# Redesigning a nanobody against a carrier domain-containing protein

The target is a carrier domain-containing protein from Amycolatopsis pithecellobii.

Target sequence: MVNQTKQISEADAIRSWLRQQISQHTDRSLDLLENDVPLSSYGMDSISAISLAVEIEERYGLELDTDTLWEYRTIDRLVQLLTTLTPA

Starting nanobody, numbered sequentially along its chain: QVQLVESGGGLVQAGGSLRLSCAASGNIGKYYVMGWYRQTPGSQRELVATIARQGGRFAGNTNYVDSVKGRFTISGDNAKNTVYLQMSSLKPEDTAVYYCNLKLPSYETVEVYDYWGQGTQVTVSS

The two are predicted to dock like this:
């Protein structure tokens, strides 16, 4: 119970942070970002993808290359990756 | 498919040491978590230690249950998908079946796949 509650809370915090960064990189309001839509659909270019990967590494300590970012391509999948690999 | 092969268990006197190995095979990718859990009869499996693999390297992102901190060390071989649990200052309370685990985030869904080894018995005698 406690671990599940903590993981849900951590997942929500990661999701909120990712949405803020993507909103800034794509110049889209938060309410236009869908968690299950590929980032490329929002016009995210290679420079922005590199910047996002750097931001993720700085905040969460996850070393992420841009090829992996495109493979995990949606907010929900990135949240899953971060919650799995960055233990509390 | 991912397969996990454990080795290194056995019988040891209290105060002694053992080193467990777990080799993972298959096309696993660059991002996953490996670790060790243990179980005694009548109880649920207990986390012992985990280590994350990021970008093809086992990083220093380790986690331990409090009862083994300072006595057990998890490490990984960056050239292989292999992790080790060095167990020192063993106590009778460490007696259990030790299971290797691999957690793999899916590229295709929001699921995390769990893979388990068959388990290796560690017995610590007085």
């Amino acid at each position: 119970m406690v671990n599940q509650t903590k993981q849900i809370s951590e997942a929500d915090a990661i999701r909120s942070w990712l949405r803020q960064q993507i909103s800034q990189h794509t110049d889209r309001s938060l309410d236009l970002l869908e968690n299950d839509v590929p980032l490329s659909s929002y016009g995210m270019d290679s420079i922005s993808a590199i910047s996002l990967a750097v931001e993720i590494e700085e905040r969460y300590g996850l070393e992420l290359d841009t090829d992996t970012l495109w493979e995990y391509r949606t907010i929900d999948r990135l949240v899953q990756l971060l919650t799995t690999l960055t233990p509390a | 498919q991912v397969q996990l092969v454990e080795s290194g268990g056995g019988l040891v006197q209290a105060g002694g040491s053992l080193r467990l190995s777990c080799a993972a095979s298959g096309n696993i990718g660059k991002y996953y978590v490996m670790g060790w859990y243990r179980q005694t009869p009548g109880s649920q499996r207990e986390l012992v230690a985990t280590i994350a693999r990021q970008g093809g390297r086992f990083a220093g992102n380790t986690n331990y249950v409090d009862s083994v901190k300072g006595r057990f060390t998890i490490s990984g071989d960056n050239a292989k998908n292999t992790v080790y649990l060095q167990m020192s200052s063993l106590k009778p309370e460490d007696t259990a079946v030790y299971y290797c685990n691999l957690k793999l985030p899916s590229y295709e869904t929001v699921e995390v796949y769990d893979y388990w080894g068959q388990g290796t018995q560690v017995t610590v005698s007085s």

All structures and outcomes here are computed predictions about the interface, not measurements.

## Step 1: Gln54Ser

The binder's Gln54, in CDR2, rests against target Leu62 and hydrogen-bonds to the Glu63 backbone. What does replacing it with serine do?

Prediction: The variant is more likely to bind, by the model, and becomes the template for further replacements. Ser54 keeps the hydrogen bond, while binder Tyr31, Ala52 and Asn61 gain interactions and some packing is lost. A shorter side chain may let the binder settle differently.

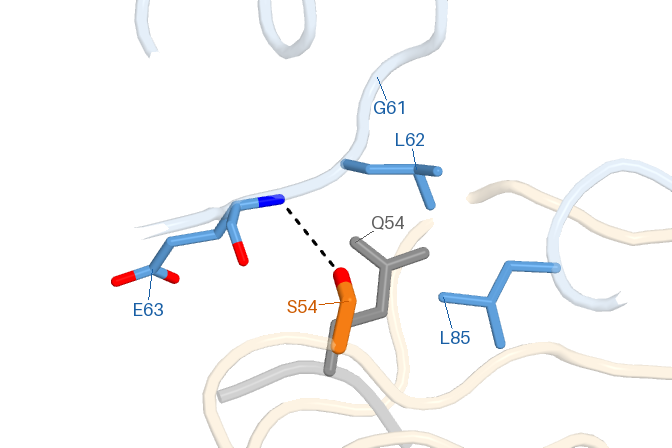
Gln54Ser, with the old side chain gray, the new one orange, and target Gly61, Leu62, Glu63 and Leu85 blue. Here and below, any dashes link polar atoms that lie close in one sampled model; only those that persist from model to model count as bonds in the text.

## Step 2: Val33Ser and Ser54Asn

Val33 in CDR1 lies against target Thr84 and Leu85, and Ser54 bonds to the target's Glu63 backbone. How do serine and asparagine compare?

Prediction: They come out behind, with no reliable placement on the target. Ser33 may cover Leu85 poorly, though either replacement could be responsible.

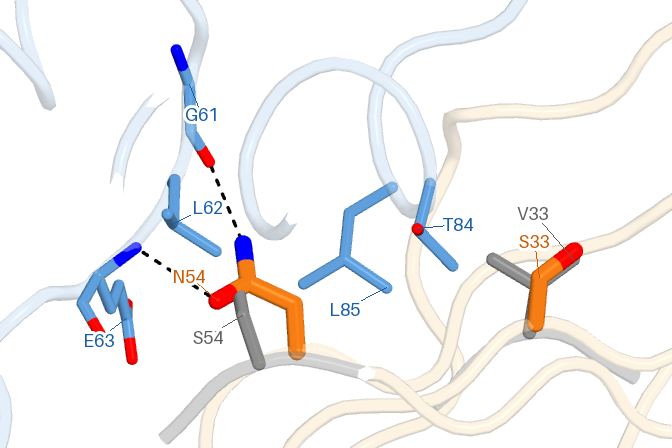
Ser54Asn and Val33Ser near target Leu62, Glu63, Thr84 and Leu85.

## Step 3: Gly55Lys and Glu111Asn

Gly55 in CDR2 grazes target Glu63, and Glu111 in CDR3 grazes target Gln80. What happens with lysine and asparagine?

Prediction: Binding is less likely, by the model. Lysine might seem suited to an acidic neighbour, but the complex is too uncertain to explain the result.

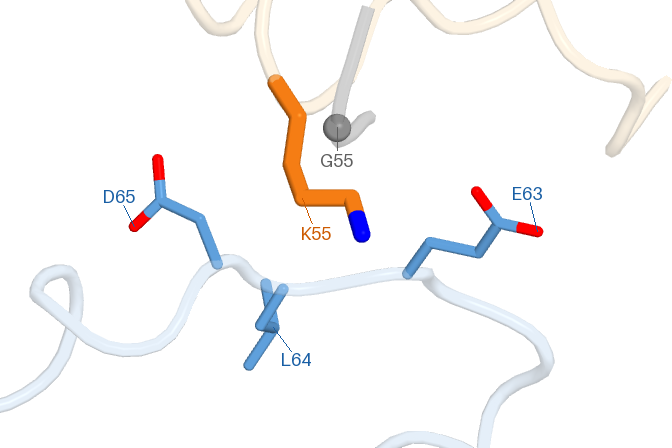
Gly55Lys beside target Glu63, Leu64 and Asp65.

## Step 4: Tyr31Phe and Glu108Arg

Tyr31 in CDR1 nestles among target Leu64, Thr68, Leu81 and Leu85, hydrogen-bonding to Thr68 and the Glu63 backbone. In CDR3, Glu108's backbone bonds to target Arg77. How do phenylalanine and arginine fare?

Prediction: The pair falls behind, without a dependable pose. Phenylalanine lacks the hydrogen-bonding hydroxyl, and Arg108 may repel target Arg77.

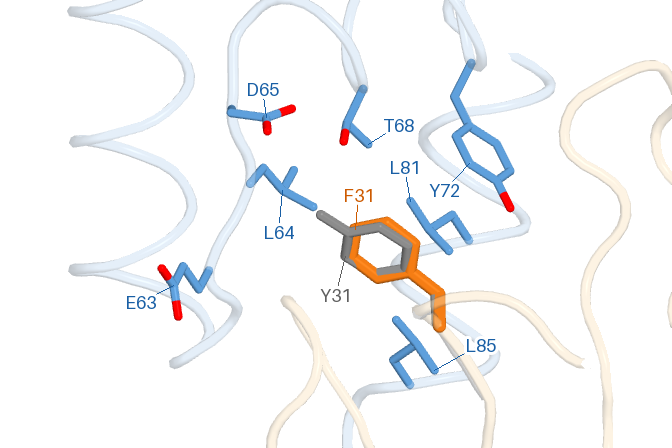
Tyr31Phe among target Leu64, Thr68, Leu81 and Leu85.

## Step 5: Tyr31Glu and Glu108Pro

What if Tyr31, among the target's leucines, becomes glutamate, while Glu108, bonded to target Arg77, becomes proline?

Prediction: The model finds binding less likely and cannot place the binder with confidence. Burying a charge among leucines may be costly, and proline may distort CDR3.

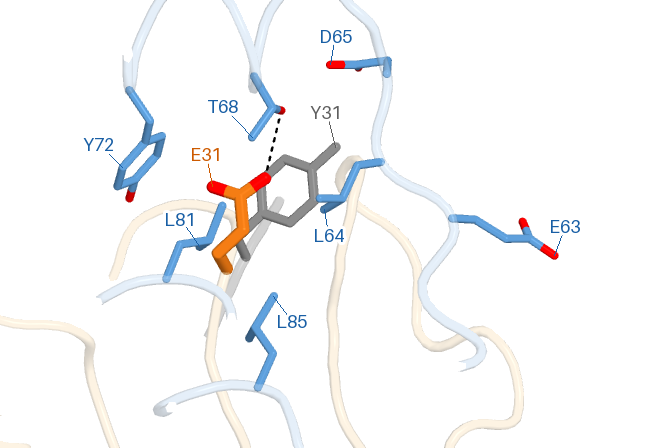
Tyr31Glu among target Leu64, Thr68, Leu81 and Leu85.

## Step 6: Tyr31Val and Thr109Gly

Tyr31 reaches target Glu63 and Thr68, while Thr109 in CDR3 only brushes target Arg77. What do smaller residues do?

Prediction: This design comes out far behind, and its pose is uncertain. Valine's side chain cannot hydrogen-bond and glycine may loosen the loop; either could matter.

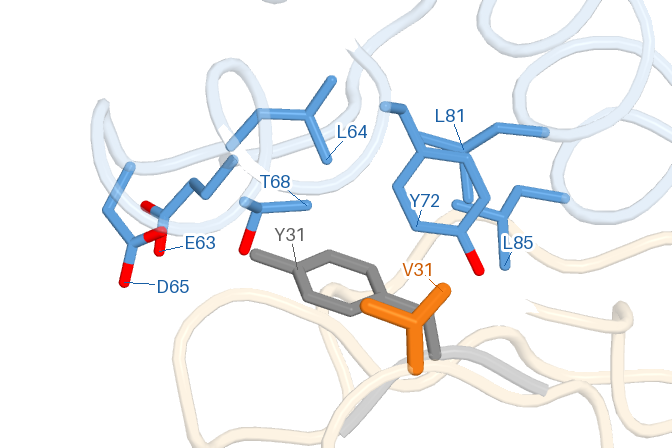
Tyr31Val near target Glu63, Thr68 and Leu81.

## Step 7: Val110Ile

Val110 in CDR3 touches target Asp76, and its backbone bonds to target Gln80. Does an extra carbon matter?

Prediction: The variant is about level with the template, which stays. Ile110 still touches Asp76 but lacks the backbone bond, so the added bulk seems to offer little.

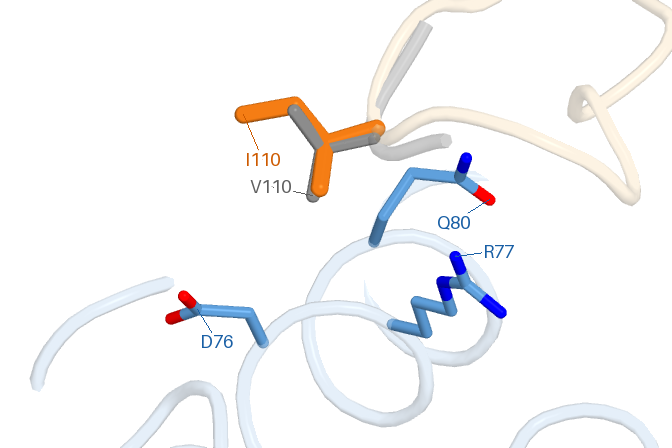
Val110Ile beside target Asp76, Arg77 and Gln80.

## Step 8: Gly55Ala and Thr109Ile

Binder Gly55 and Thr109 scarcely reach target Glu63 and Arg77, respectively. What about more hydrophobic residues?

Prediction: They leave the binder less likely to bind, by the model. Ala55 meets Glu63, but Ile109 finds no lasting partner, and binder Pro105, Glu108 and Val110 lose interactions. This suggests a disturbed CDR3.

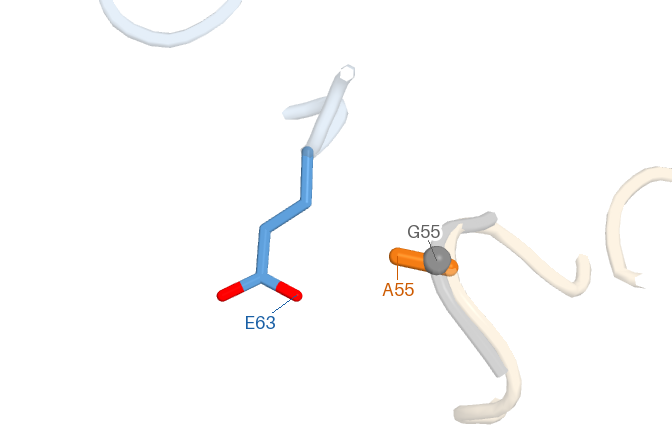
Gly55Ala beside target Glu63.

## Step 9: Tyr32Trp and Thr109Pro

Tyr32 in CDR1 skims target Leu85, as Thr109 does target Arg77. How do tryptophan and proline fare?

Prediction: The variant comes out behind and has no trustworthy pose. Extra bulk or a constrained backbone might reshape the loops, but contacts cannot settle the cause.

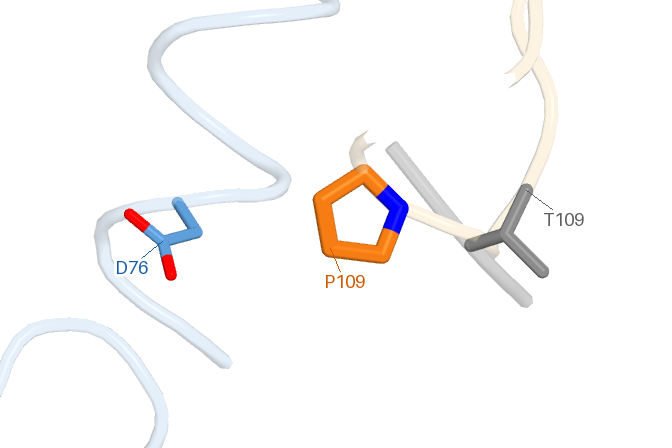
Thr109Pro near target Asp76, with the variant laid onto the template's pose.

## Step 10: Tyr31Asn and Tyr107Pro

Tyr31 spans the target's leucine patch and Thr68. Tyr107 in CDR3 leans on target Glu71 and Tyr72, its backbone bonding to Arg77. What happens without both aromatic rings?

Prediction: The design comes out far ahead and becomes the template. Asn31 keeps the Thr68 bond and Leu81 contact, and Pro107 preserves its predecessor's interactions, although Glu108 loses its bond to Arg77. Asparagine may fit more easily, or proline may steady CDR3; their contributions cannot be separated.

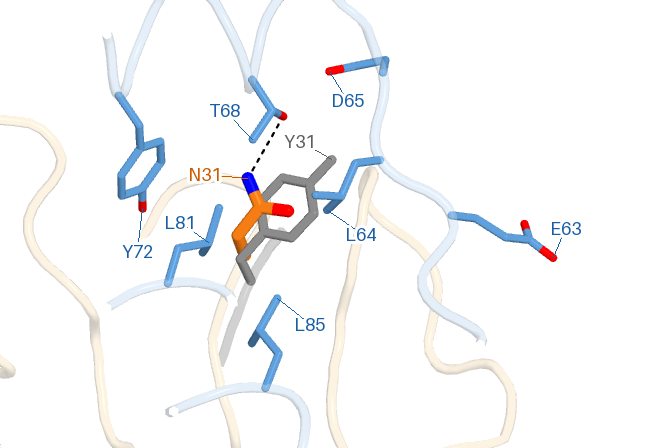
Tyr31Asn among target Leu64, Thr68, Leu81 and Leu85.

## Step 11: Val33Ile and Val110Tyr

Val33 meets target Thr84 and Leu85; Val110 now contacts target Asp76, Arg77 and Gln80. What does enlarging both do?

Prediction: By the model, binding becomes less likely. Ile33 trades Thr84 for target Pro87, and Tyr110 gains no partners. Binder Glu108 regains its Arg77 bond, but framework Asn61 loses one to the target's Leu85 backbone. The combined bulk may shift the binder.

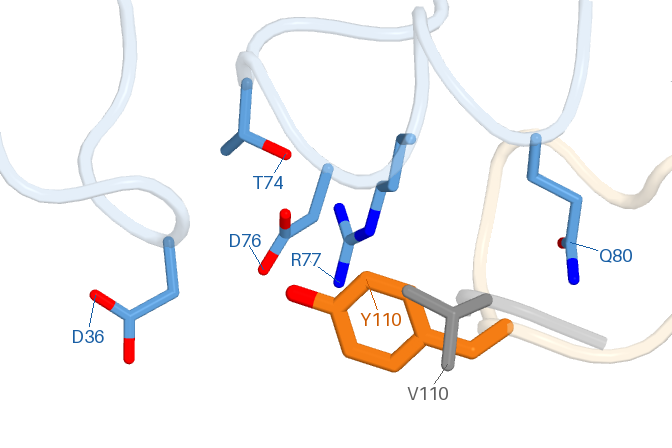
Val110Tyr near target Asp76, Arg77 and Gln80.

## Step 12: Gly55Val

In this template, Gly55 forms a backbone-to-backbone hydrogen bond with target Glu63. How does valine compare?

Prediction: The two finish roughly even, so glycine stays. Val55 lies along the target loop at Glu63, Leu64 and Asp65, and this packing may just offset the lost bond.

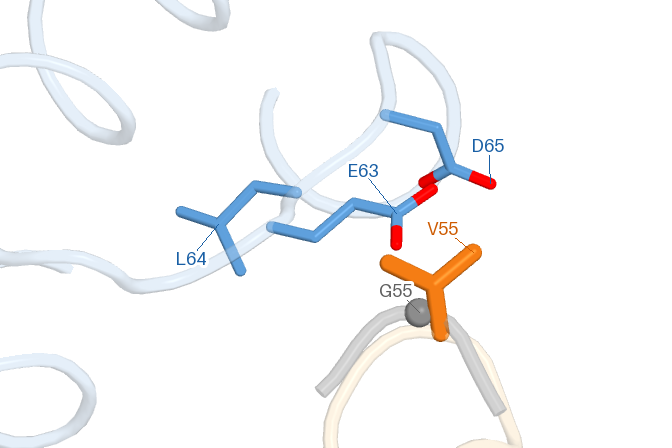
Gly55Val beside target Glu63, Leu64 and Asp65.

## Step 13: Pro107Arg and Val112Thr

In CDR3, Pro107 contacts target Glu71, Tyr72 and Arg77, and Val112 touches target Gln80. What do polar side chains bring?

Prediction: Binding is about as likely, by the model, and the template stands. Arg107 adds a salt bridge to Glu71, and Thr112 bonds to target Gln80 and Thr84. Binder Asn61 and Val110 lose hydrogen bonds, perhaps cancelling those gains.

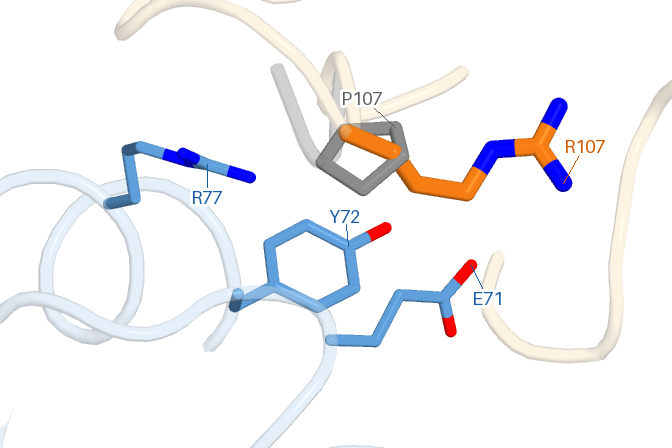
Pro107Arg beside target Glu71, Tyr72 and Arg77.

## Step 14: Arg53Trp

Arg53 in CDR2 makes only glancing contact with target Leu85. What does tryptophan change?

Prediction: The replacement comes out behind. Trp53 still hardly reaches Leu85. Binder Lys30 gains a salt bridge to target Glu71, but binder Asn31, Ala52 and Ser54 lose interactions, suggesting that the ring unsettles its neighbours.

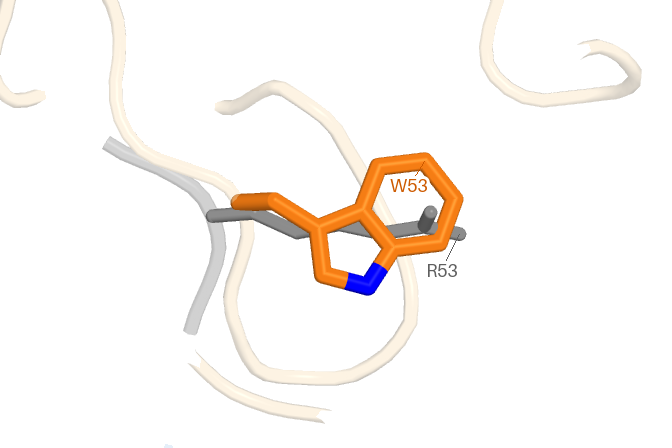
Arg53Trp, with no target residue close enough to draw.

## Step 15: Asn31His and Pro107Phe

Asn31 engages target Thr68 and Leu81, while Pro107 sits against target Glu71 and Tyr72. How do aromatic residues fare here?

Prediction: The model makes this design far less likely to bind. Both positions keep their partners, and Glu108 regains its bond to target Arg77, so the contacts do not explain the drop.

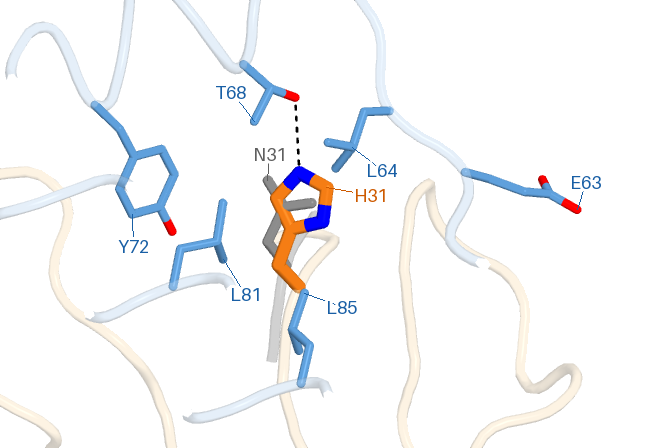
Asn31His near target Thr68, Tyr72 and Leu81.

## Step 16: Asn31Tyr and Glu108Asp

Asn31 bonds to target Thr68, and Glu108 now only grazes target Arg77. What if tyrosine returns alongside a shorter acid?

Prediction: The pair lands behind the template. Tyr31 recovers its broad contacts and Asp108's backbone bonds to Arg77, while Val110 loses touch with that arginine. More contacts evidently need not mean a better predicted fit.

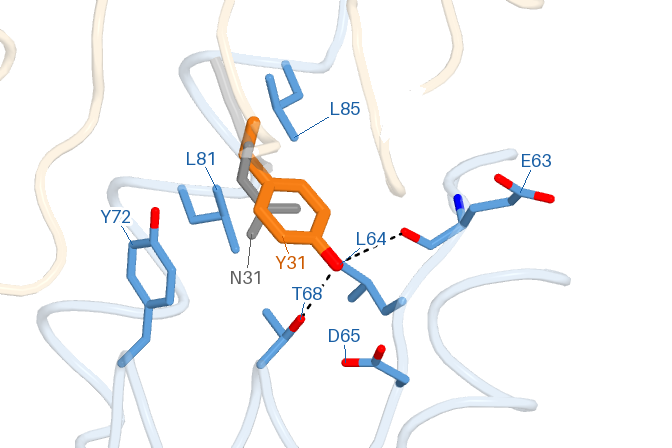
Asn31Tyr among target Glu63, Thr68, Leu81 and Leu85.

## Step 17: Val33Ile and Gly55Val

Val33 rests on target Thr84 and Leu85, and Gly55 bonds to the target's Glu63 backbone. What do isoleucine and valine do together?

Prediction: The combination comes out ahead and is kept. Ile33 retains both partners and adds target Pro87, while Val55 covers target Glu63 to Asp65. Binder Asn61 shifts its bond to the target's Gly61 backbone, and Asn31 loses its Thr68 bond. Since Gly55Val alone is neutral, Ile33's longer reach probably helps, at least alongside Val55.

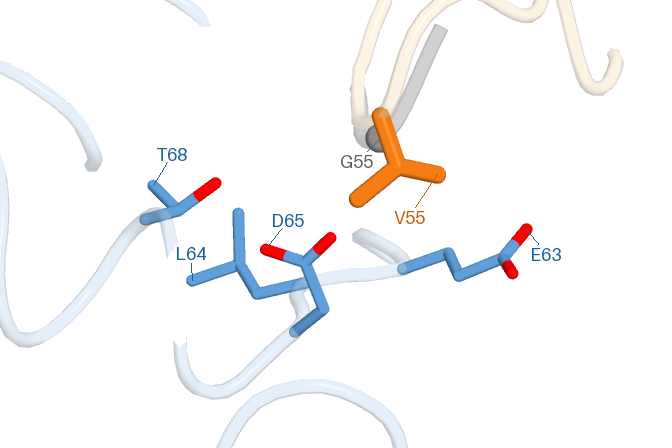
Gly55Val near target Glu63, Leu64, Asp65 and Thr68.

## What this target wants from a binder

The best design carries Tyr31Asn, Val33Ile, Gln54Ser, Gly55Val and Tyr107Pro. It comes out far ahead of the start in the prediction, with a confidently modelled interface.

Final sequence: QVQLVESGGGLVQAGGSLRLSCAASGNIGKNYIMGWYRQTPGSQRELVATIARSVGRFAGNTNYVDSVKGRFTISGDNAKNTVYLQMSSLKPEDTAVYYCNLKLPSPETVEVYDYWGQGTQVTVSS

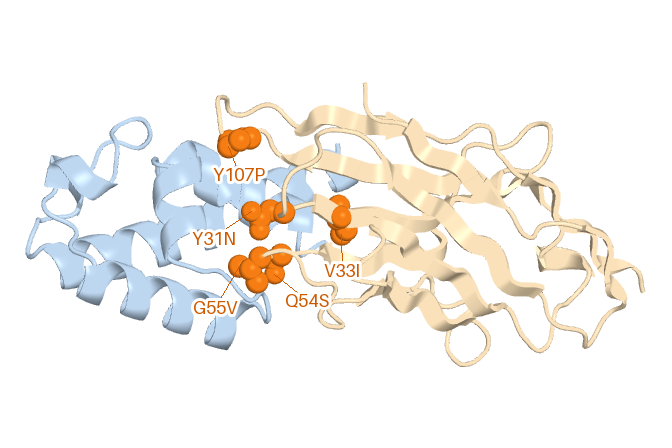
The final complex, with the target pale blue, the binder pale orange and side chains that differ from the start as orange spheres.

The predictions favor compact hydrophobic side chains around target Leu81, Thr84 and Leu85, supplied by binder Ile33, Ala52 and Pro105. Along the target loop from Leu62 to Asp65, they favor a small hydrogen-bonding residue at binder position 54, and valine at 55 when paired with Ile33. Binder Lys30 and Arg57 complement this acidic loop through salt bridges to Asp65 and Glu63, respectively.

In CDR3, the backbones of Pro105, Pro107 and Val110 bond to target Tyr72, Arg77 and Gln80, respectively, so loop shape probably matters. The largest predicted gain comes from Asn31 and Pro107 together, although Arg107 with Thr112 does about as well as the residues it replaces.

The predictions disfavor aromatic rings at both 31 and 107, and tryptophan at 53. Designs with serine at 33, tyrosine at 110 or replacements at 108 or 109 also fall behind, though always with a second replacement that may share the blame.